# Nanobody mutations against a bacterial Hpt domain

The site on this bacterial Hpt domain-containing protein posed a mixed chemical problem. Exposed methionine and leucine side chains lay between a cluster of acidic residues and a polar stretch of helix, so a binder faced hydrophobic surface, charge and hydrogen-bonding groups at once. All structures and binding effects described here came from computation rather than experiment.

Target sequence: MFDLNKVMEMVEGDKELLKELLNLFFSDYPEKLAKIHHALEKNDAKTVYETAHSLKGACGNLGLSRAYNLSLEIEKMCKEGKLERVEEAYKKLVKELDEFKQFVSDINL

Starting nanobody: DVQLQESGGGLVQAGGSLRLSCAASGSTSDIIAMGWWRQAPGKEREFVARIVGRRLTKLADSVKGRFTISIDSAENTLALQMNRLKPEDTAVYYCFAAAGARYWGQGTQVTVSS

Structure prediction before any mutation:
């Protein structure tokens, strides 16, 4: 279940700012996911780590706890040299963010 | 946490210009938006301008064409260039930042005399 309470508190009820932050995130996350995917295909752990770190921060700003934790898992796998384990977490992260986008669309802010 | 320090306020004649700055310190990598609100005596605080993701700008209709918002690339320093100032622009100007929470500066006084 997605919960926008943290981000709503951050914007102090300013719905226009909330929409701008969400739209920025929705324009950005597909590119970051694609970058992770391409880096995985090339065994480029540094790029996977850096991109996952960026996505983790964005998810944290929006209070997306599950996506944040999935991004953190990917970071840790890269640091531990366990790149082969990233694919499962990556697929869950893609699903989670796409579901969040659909959730926001359904509530029609 | 993020700390915000405004500067650049003062007294200026109508038609003149001022440039406000807001320096951010602390956990500045968490900042996703910065901007300016203002509050005139006896009025509610009103939106002036913001920048989101360091690239998406918005200005209030009352200041479009006169004010410009920007961020200094190296320093997380927000600027508000205010041209063709009017007496109705007289207010305390507050910097804000969104970074997991919303943070406010202490305010800087802008006074535009006729």
């Amino acid at each position: 279940m997605f919960d926008l309470n943290k981000v709503m508190e951050m914007v102090e009820g300013d719905k226009e700012l909330l929409k701008e932050l969400l739209n920025l995130f929705f324009s950005d996350y597909p590119e970051k996911l694609a970058k992770i995917h391409h880096a995985l295909e090339k065994n480029d752990a540094k790029t996977v780590y850096e991109t996952a770190h960026s996505l983790k921060g964005a998810c944290g700003n929006l209070g997306l706890s599950r996506a944040y934790n999935l991004s953190l898992e990917i970071e840790k796998m890269c640091k531990e040299g366990k790149l082969e384990r990233v694919e499962e977490a990556y697929k869950k992260l893609v699903k989670e963010l796409d579901e969040f986008k659909q959730f926001v669309s359904d509530i029609n802010l | 946490d993020v700390q915000l320090q405004e500067s650049g306020g003062g007294l200026v004649q109508a038609g003149g210009s001022l440039r406000l700055s807001c320096a951010a310190s602390g956990s500045t990598s968490d900042i996703i938006a910065m901007g300016w609100w203002r509050q005139a005596p006896g009025k509610e605080r009103e939106f002036v301008a913001r920048i989101v993701g360091r690239r998406l700008t918005k200005l209030a209709d009352s200041v479009k064409g006169r004010f410009t918002i920007s961020i200094d690339s190296a320093e997380n320093t927000l600027a508000l260039q205010m041209n063709r100032l009017k007496p109705e622009d007289t207010a305390v100007y507050y910097c804000f930042a969104a970074a997991g929470a919303r943070y406010w500066g202490q305010g800087t006084q802008v006074t535009v005399s006729s």

Residues were numbered sequentially along each chain, without an antibody numbering scheme. Each variant was built from and compared with the template, the best design up to that point. Mutated residues always belonged to the nanobody, and their contact partners to the target.

## CDR3 and CDR1 near target Met10 and Asn61

Mutating alanine 99 to isoleucine and glycine 100 to serine sharply decreased predicted affinity. Both original CDR3 residues had only grazed target Met10 and Asn61. The variant yielded no reliable model of the complex, leaving the cause unclear.

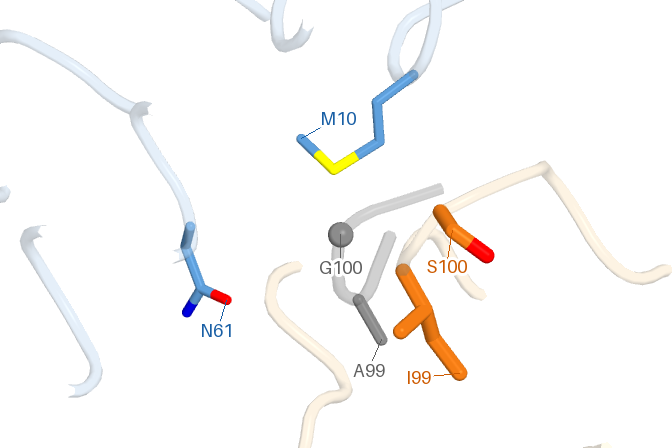
Alanine 99 to isoleucine and glycine 100 to serine near target Met10 and Asn61, with old side chains in gray, new ones in orange and target residues in blue. Dashes in these pictures mark polar contacts in a single prediction; the discussion ignores those that don't recur across predictions.

Aspartate 30 to asparagine with isoleucine 32 to proline greatly increased predicted affinity, and this variant became the template. Ile32 had packed against target Met10 and Leu21, whereas Pro32 lay against Leu21 and Asn61. Position 30 remained at the margin of Asn61. Nanobody Leu56 gained contact with target Glu20, while nanobody Arg55 lost its salt bridge to target Asp28. Proline may have stiffened CDR1, and removing a negative charge may have suited the acidic target, but neither effect was isolated.

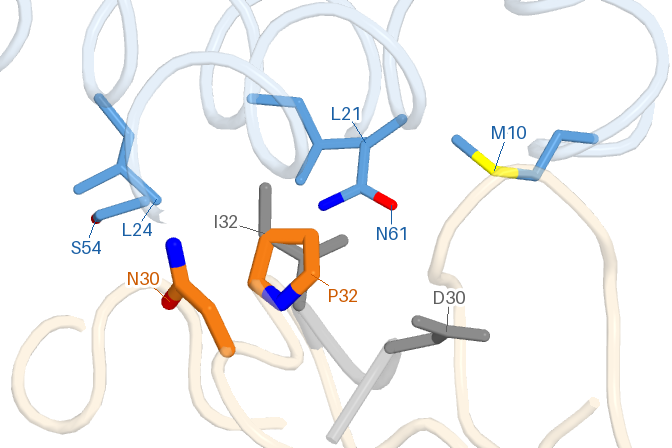
Isoleucine 32 to proline and aspartate 30 to asparagine, with target Met10, Leu21, Leu24, Ser54 and Asn61.

## CDR2 and the acidic cluster

Predicted affinity decreased steeply with arginine 50 to histidine and glycine 100 to glutamate. Arg50 had formed salt bridges with target Asp14 and Glu20 while resting on Leu17. The shorter, mostly neutral histidine kept the Leu17 contact but offered only a hydrogen bond to Glu20, and nanobody Leu56 lost its packing there. Glu100 preserved the backbone hydrogen bond to Asn61, so the missing salt bridges were the likelier cause.

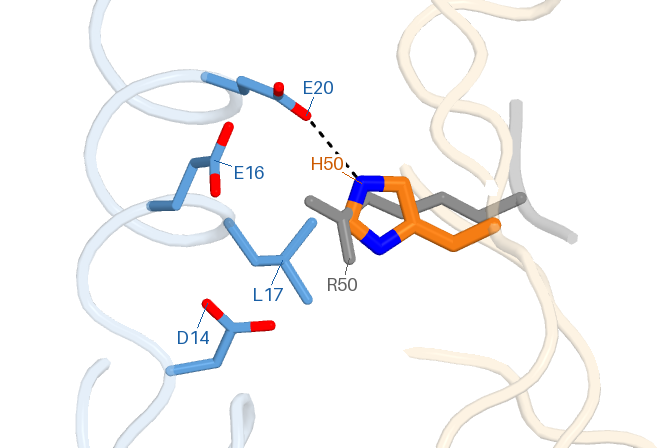
Arginine 50 to histidine beside target Asp14, Glu16, Leu17 and Glu20.

Arginine 50 to phenylalanine, paired with alanine 99 to serine, caused a large decrease in predicted affinity. No dependable pose emerged. An uncharged ring could not replace the salt bridges, although the serine may also have contributed.

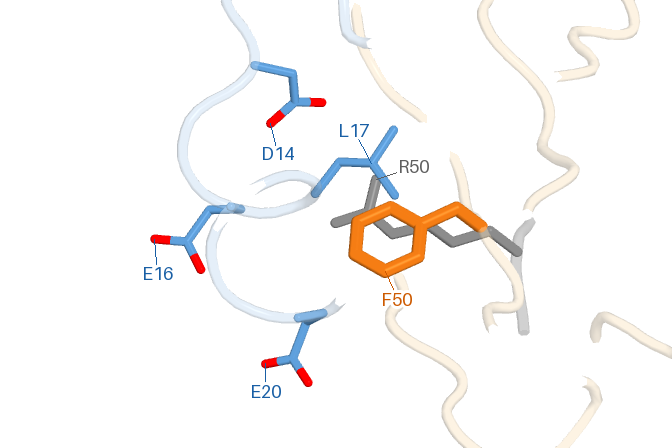
Arginine 50 to phenylalanine facing target Asp14, Glu16, Leu17 and Glu20.

With proline 32 to glycine and arginine 50 to isoleucine, predicted affinity decreased greatly. The binding mode was uncertain, but the mutations removed both the ring that had touched target Leu21 and Asn61 and the charge that had engaged the acidic cluster.

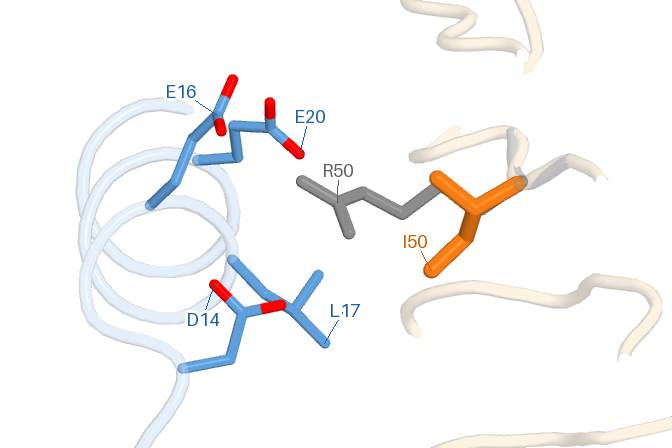
Arginine 50 to isoleucine, laid onto the template's pose near target Asp14, Glu16, Leu17 and Glu20.

Glycine 53 to asparagine and alanine 99 to isoleucine together decreased predicted affinity by a wide margin. Gly53 had only brushed target Leu24, and Ala99 had done the same at Met10 and Asn61. These positions may have needed small residues for space or loop shape, but no trustworthy pose was available to show it.

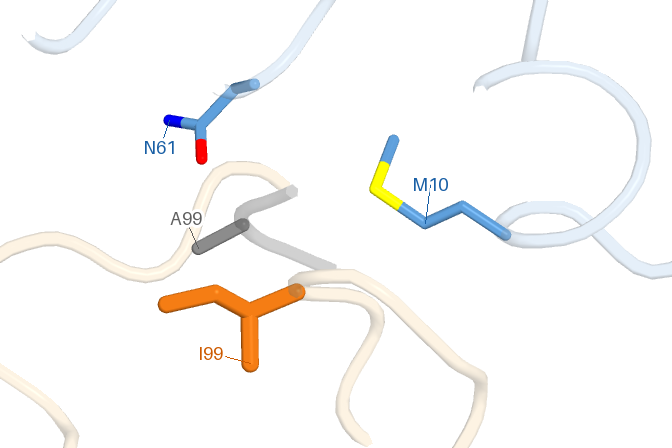
Alanine 99 to isoleucine beside target Met10 and Asn61.

Arginine 55 to aspartate increased predicted affinity and was carried forward. Neither residue made a steady contact with the target in this template. The only shift was distant, as the hydrogen bond from nanobody Gly100 to target Asn61 came to join the two backbones. The contacts did not explain the gain.

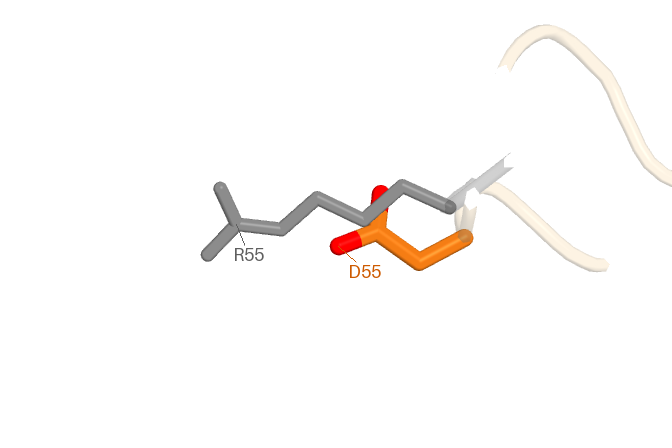
Arginine 55 to aspartate, with no target residue close enough to be drawn.

A large decrease in predicted affinity followed arginine 50 to asparagine and arginine 102 to histidine. In the template, Arg50 had paired with target Asp14, Glu16 and Glu20, and Arg102 with Glu12. The variant could not be placed reliably, plausibly because both sources of complementary charge were gone.

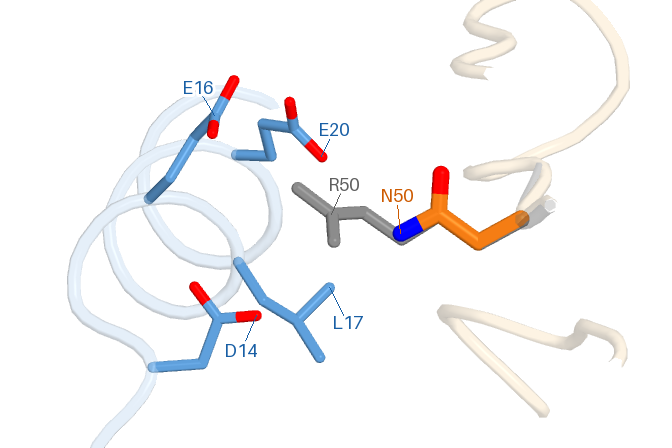
Arginine 50 to asparagine, laid onto the template's pose near target Asp14, Glu16, Leu17 and Glu20.

The variant carrying arginine 50 to lysine and glycine 53 to methionine showed a steep decrease in predicted affinity. Its pose was unresolved. Lysine kept the charge but lacked the broad guanidinium group that can span several carboxylates. Methionine also added bulk near target Leu24, so either mutation could have been responsible.

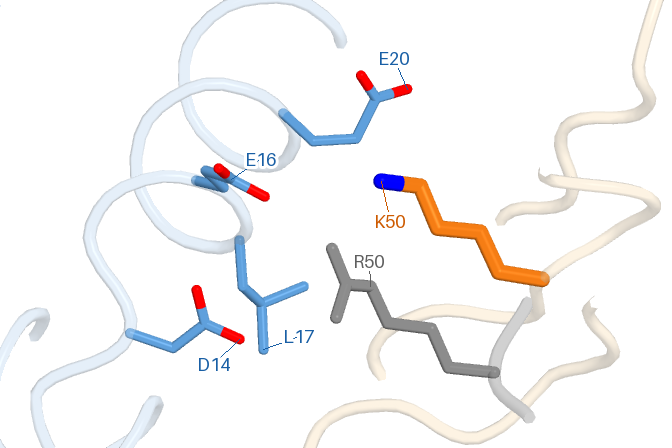
Arginine 50 to lysine opposite target Asp14, Glu16, Leu17 and Glu20.

## The hydrophobic patch and its borders

Predicted affinity increased with leucine 56 to valine and alanine 98 to leucine, giving a new template. Ala98 had touched target Met10, and the longer Leu98 reached Leu17 as well, probably covering more hydrophobic surface. Val56 kept the contact with Glu20. Nanobody Val52 gained packing against target Leu21, while nanobody Asn30 met target Ala58 and hydrogen-bonded to the Ser54 backbone. The bond from nanobody Gly100 to target Asn61 no longer joined the two backbones.

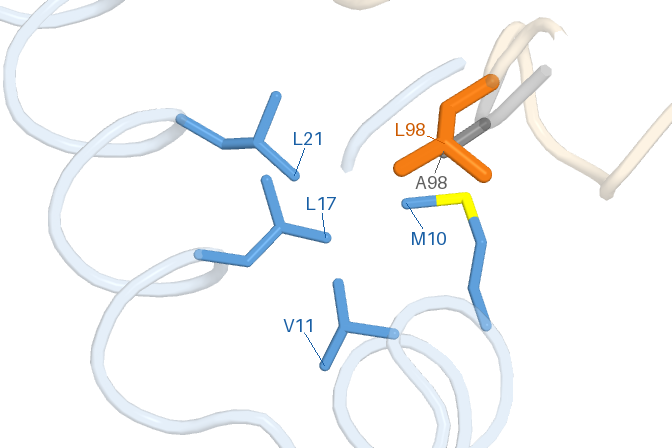
Alanine 98 to leucine among target Met10, Val11, Leu17 and Leu21.

Returning valine 56 to leucine while mutating glycine 100 to leucine decreased predicted affinity. Leu100 added contact with target Gly60 and kept the backbone hydrogen bond to Asn61. Position 56 still lay on Glu20, but nanobody Val52 lost target Leu21, which suggested that the smaller valine at 56 had let CDR2 sit better.

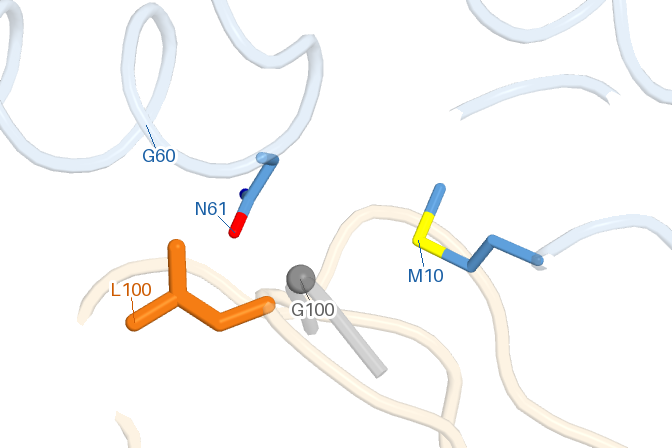
Glycine 100 to leucine near target Met10, Gly60 and Asn61.

Alanine 33 to tryptophan with arginine 50 to phenylalanine greatly decreased predicted affinity. Ala33 had been just within reach of target Leu21, where a bulky indole may not have fitted, and phenylalanine removed the charge paired with Asp14 and Glu20. No credible pose was obtained.

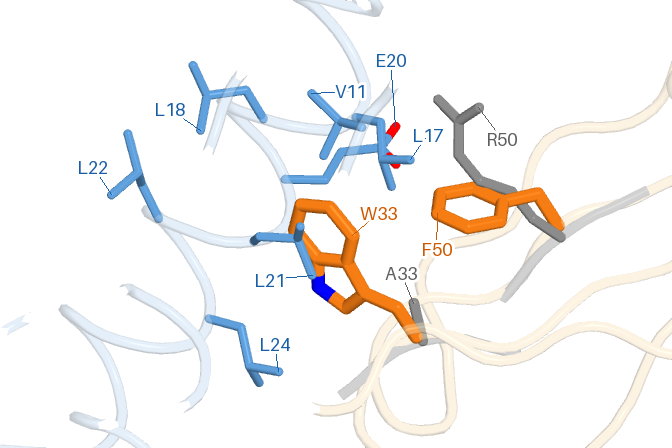
Alanine 33 to tryptophan and arginine 50 to phenylalanine, laid onto the template's pose near target Leu17, Glu20, Leu21 and Leu24.

Proline 32 to valine and glycine 100 to phenylalanine left predicted affinity essentially unchanged, and the template was retained. Val32 made the same contacts as proline, and Phe100 added packing against target Gly57, Gly60 and Asn61. Nanobody Asn30, however, lost its hold on target Ser54 and Ala58, perhaps cancelling the benefit.

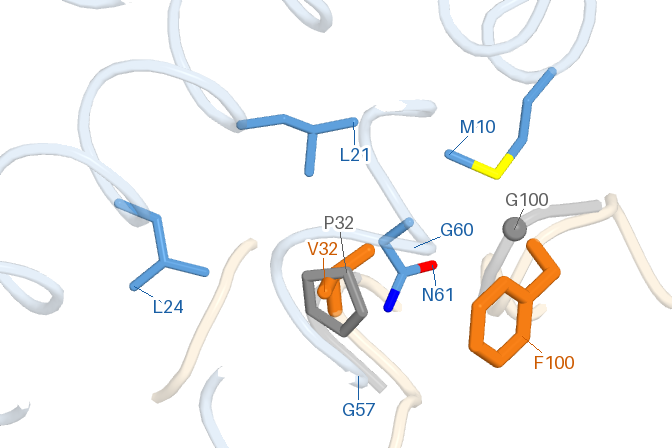
Glycine 100 to phenylalanine and proline 32 to valine, with target Met10, Leu21, Gly57, Gly60 and Asn61.

For arginine 50 to tyrosine with lysine 58 to glutamine, predicted affinity decreased sharply. Lys58 had formed a salt bridge with target Glu16, beside those of Arg50. The complex could not be modelled with confidence, consistent with neutral polar groups being poor substitutes for these charges.

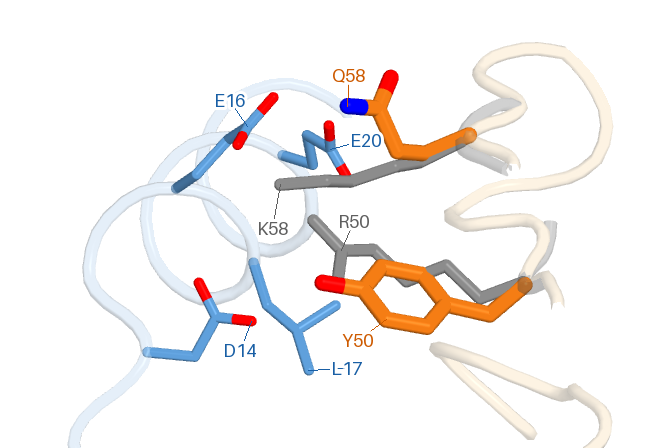
Arginine 50 to tyrosine and lysine 58 to glutamine, laid onto the template's pose near target Asp14, Glu16, Leu17 and Glu20.

## The edges near target His53, Asn61 and Glu12

Serine 29 to aspartate and alanine 101 to arginine increased predicted affinity, and both entered the template. Ser29 had scarcely reached target His53, whereas the Asp29 carboxylate, a good acceptor, formed a hydrogen bond with it. Arg101, like alanine, only skimmed Met10. Nanobody Lys58 lost packing against target Glu16 but kept the salt bridge. The new hydrogen bond was the most visible explanation, though added positive charge may have helped.

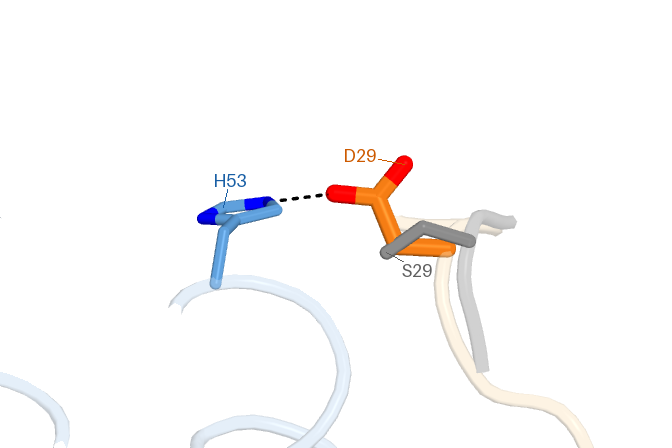
Serine 29 to aspartate beside target His53.

Predicted affinity decreased with alanine 99 to tyrosine and glycine 100 to leucine. Tyr99 made only marginal contact with target Gly57 and Asn61, while Leu100 added packing against Asn61. In CDR1, Asp29 lost its hydrogen bond to target His53, and Asn30 lost its contacts with target Gly57 and Asn61. The added bulk may have displaced that loop.

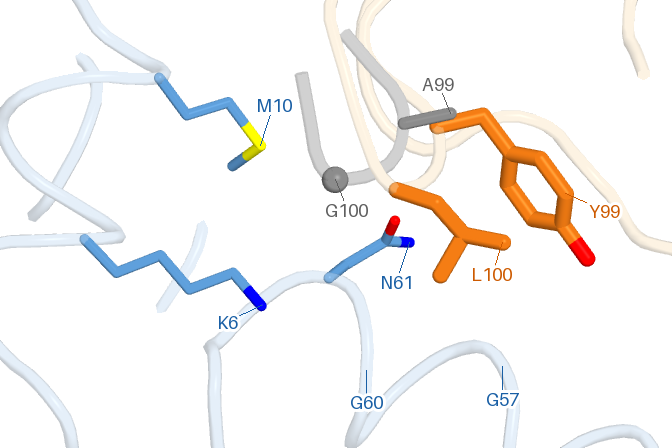
Glycine 100 to leucine and alanine 99 to tyrosine, with target Lys6, Met10, Gly57, Gly60 and Asn61.

Arginine 102 to proline made no appreciable difference to predicted affinity and was not adopted. Arg102 had formed a salt bridge with target Glu12 and hydrogen bonds to the backbone of Glu9 and Met10, whereas proline only grazed Met10. Those interactions were apparently dispensable, perhaps because water competed for them.

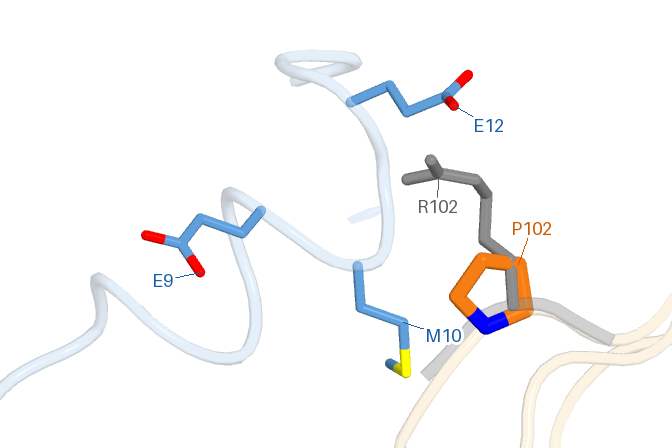
Arginine 102 to proline near target Glu9, Met10 and Glu12.

## The resulting interface

The best design carried Asp29, Asn30, Pro32, Asp55, Val56, Leu98 and Arg101. Its interface was modelled confidently, and its predicted affinity was greatly increased over the start.

Final nanobody: DVQLQESGGGLVQAGGSLRLSCAASGSTDNIPAMGWWRQAPGKEREFVARIVGRDVTKLADSVKGRFTISIDSAENTLALQMNRLKPEDTAVYYCFALAGRRYWGQGTQVTVSS

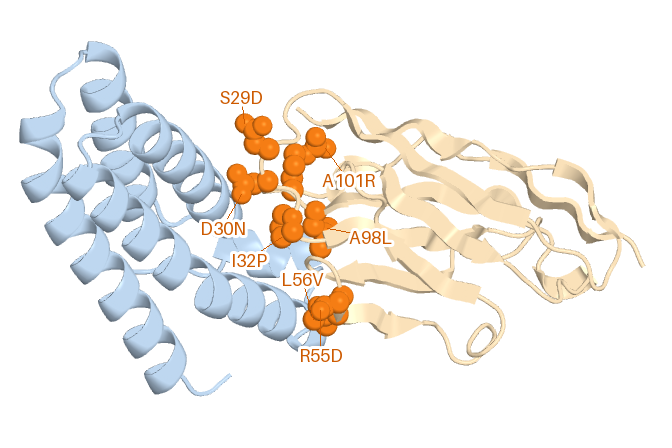
The final complex, with the target in pale blue, the nanobody in pale orange and side chains that differ from the start as orange spheres.

The predictions favored arginine at nanobody position 50, bridging target Asp14 and Glu20, with Lys58 nearby on target Glu16. Every variant lacking Arg50 fared far worse, although each carried a second mutation. Compact nonpolar side chains suited the middle of the site: Leu98 on target Met10 and Leu17, Pro32 and Val52 on target Leu21, and Val56 against target Glu20. The polar helix favored hydrogen-bonding partners, with Asp29 at target His53 and Asn30 at target Ser54 and Asn61.

At the periphery, the predictions preferred aspartate to arginine at nanobody position 55 and did not require arginine at 102. They argued against removing charge opposite the acidic cluster and, more tentatively, against enlarging nanobody Ala33, Gly53 or Ala99. Position 100 could hold a large side chain, but no variant with one improved predicted affinity, and such packing came with lost contacts elsewhere.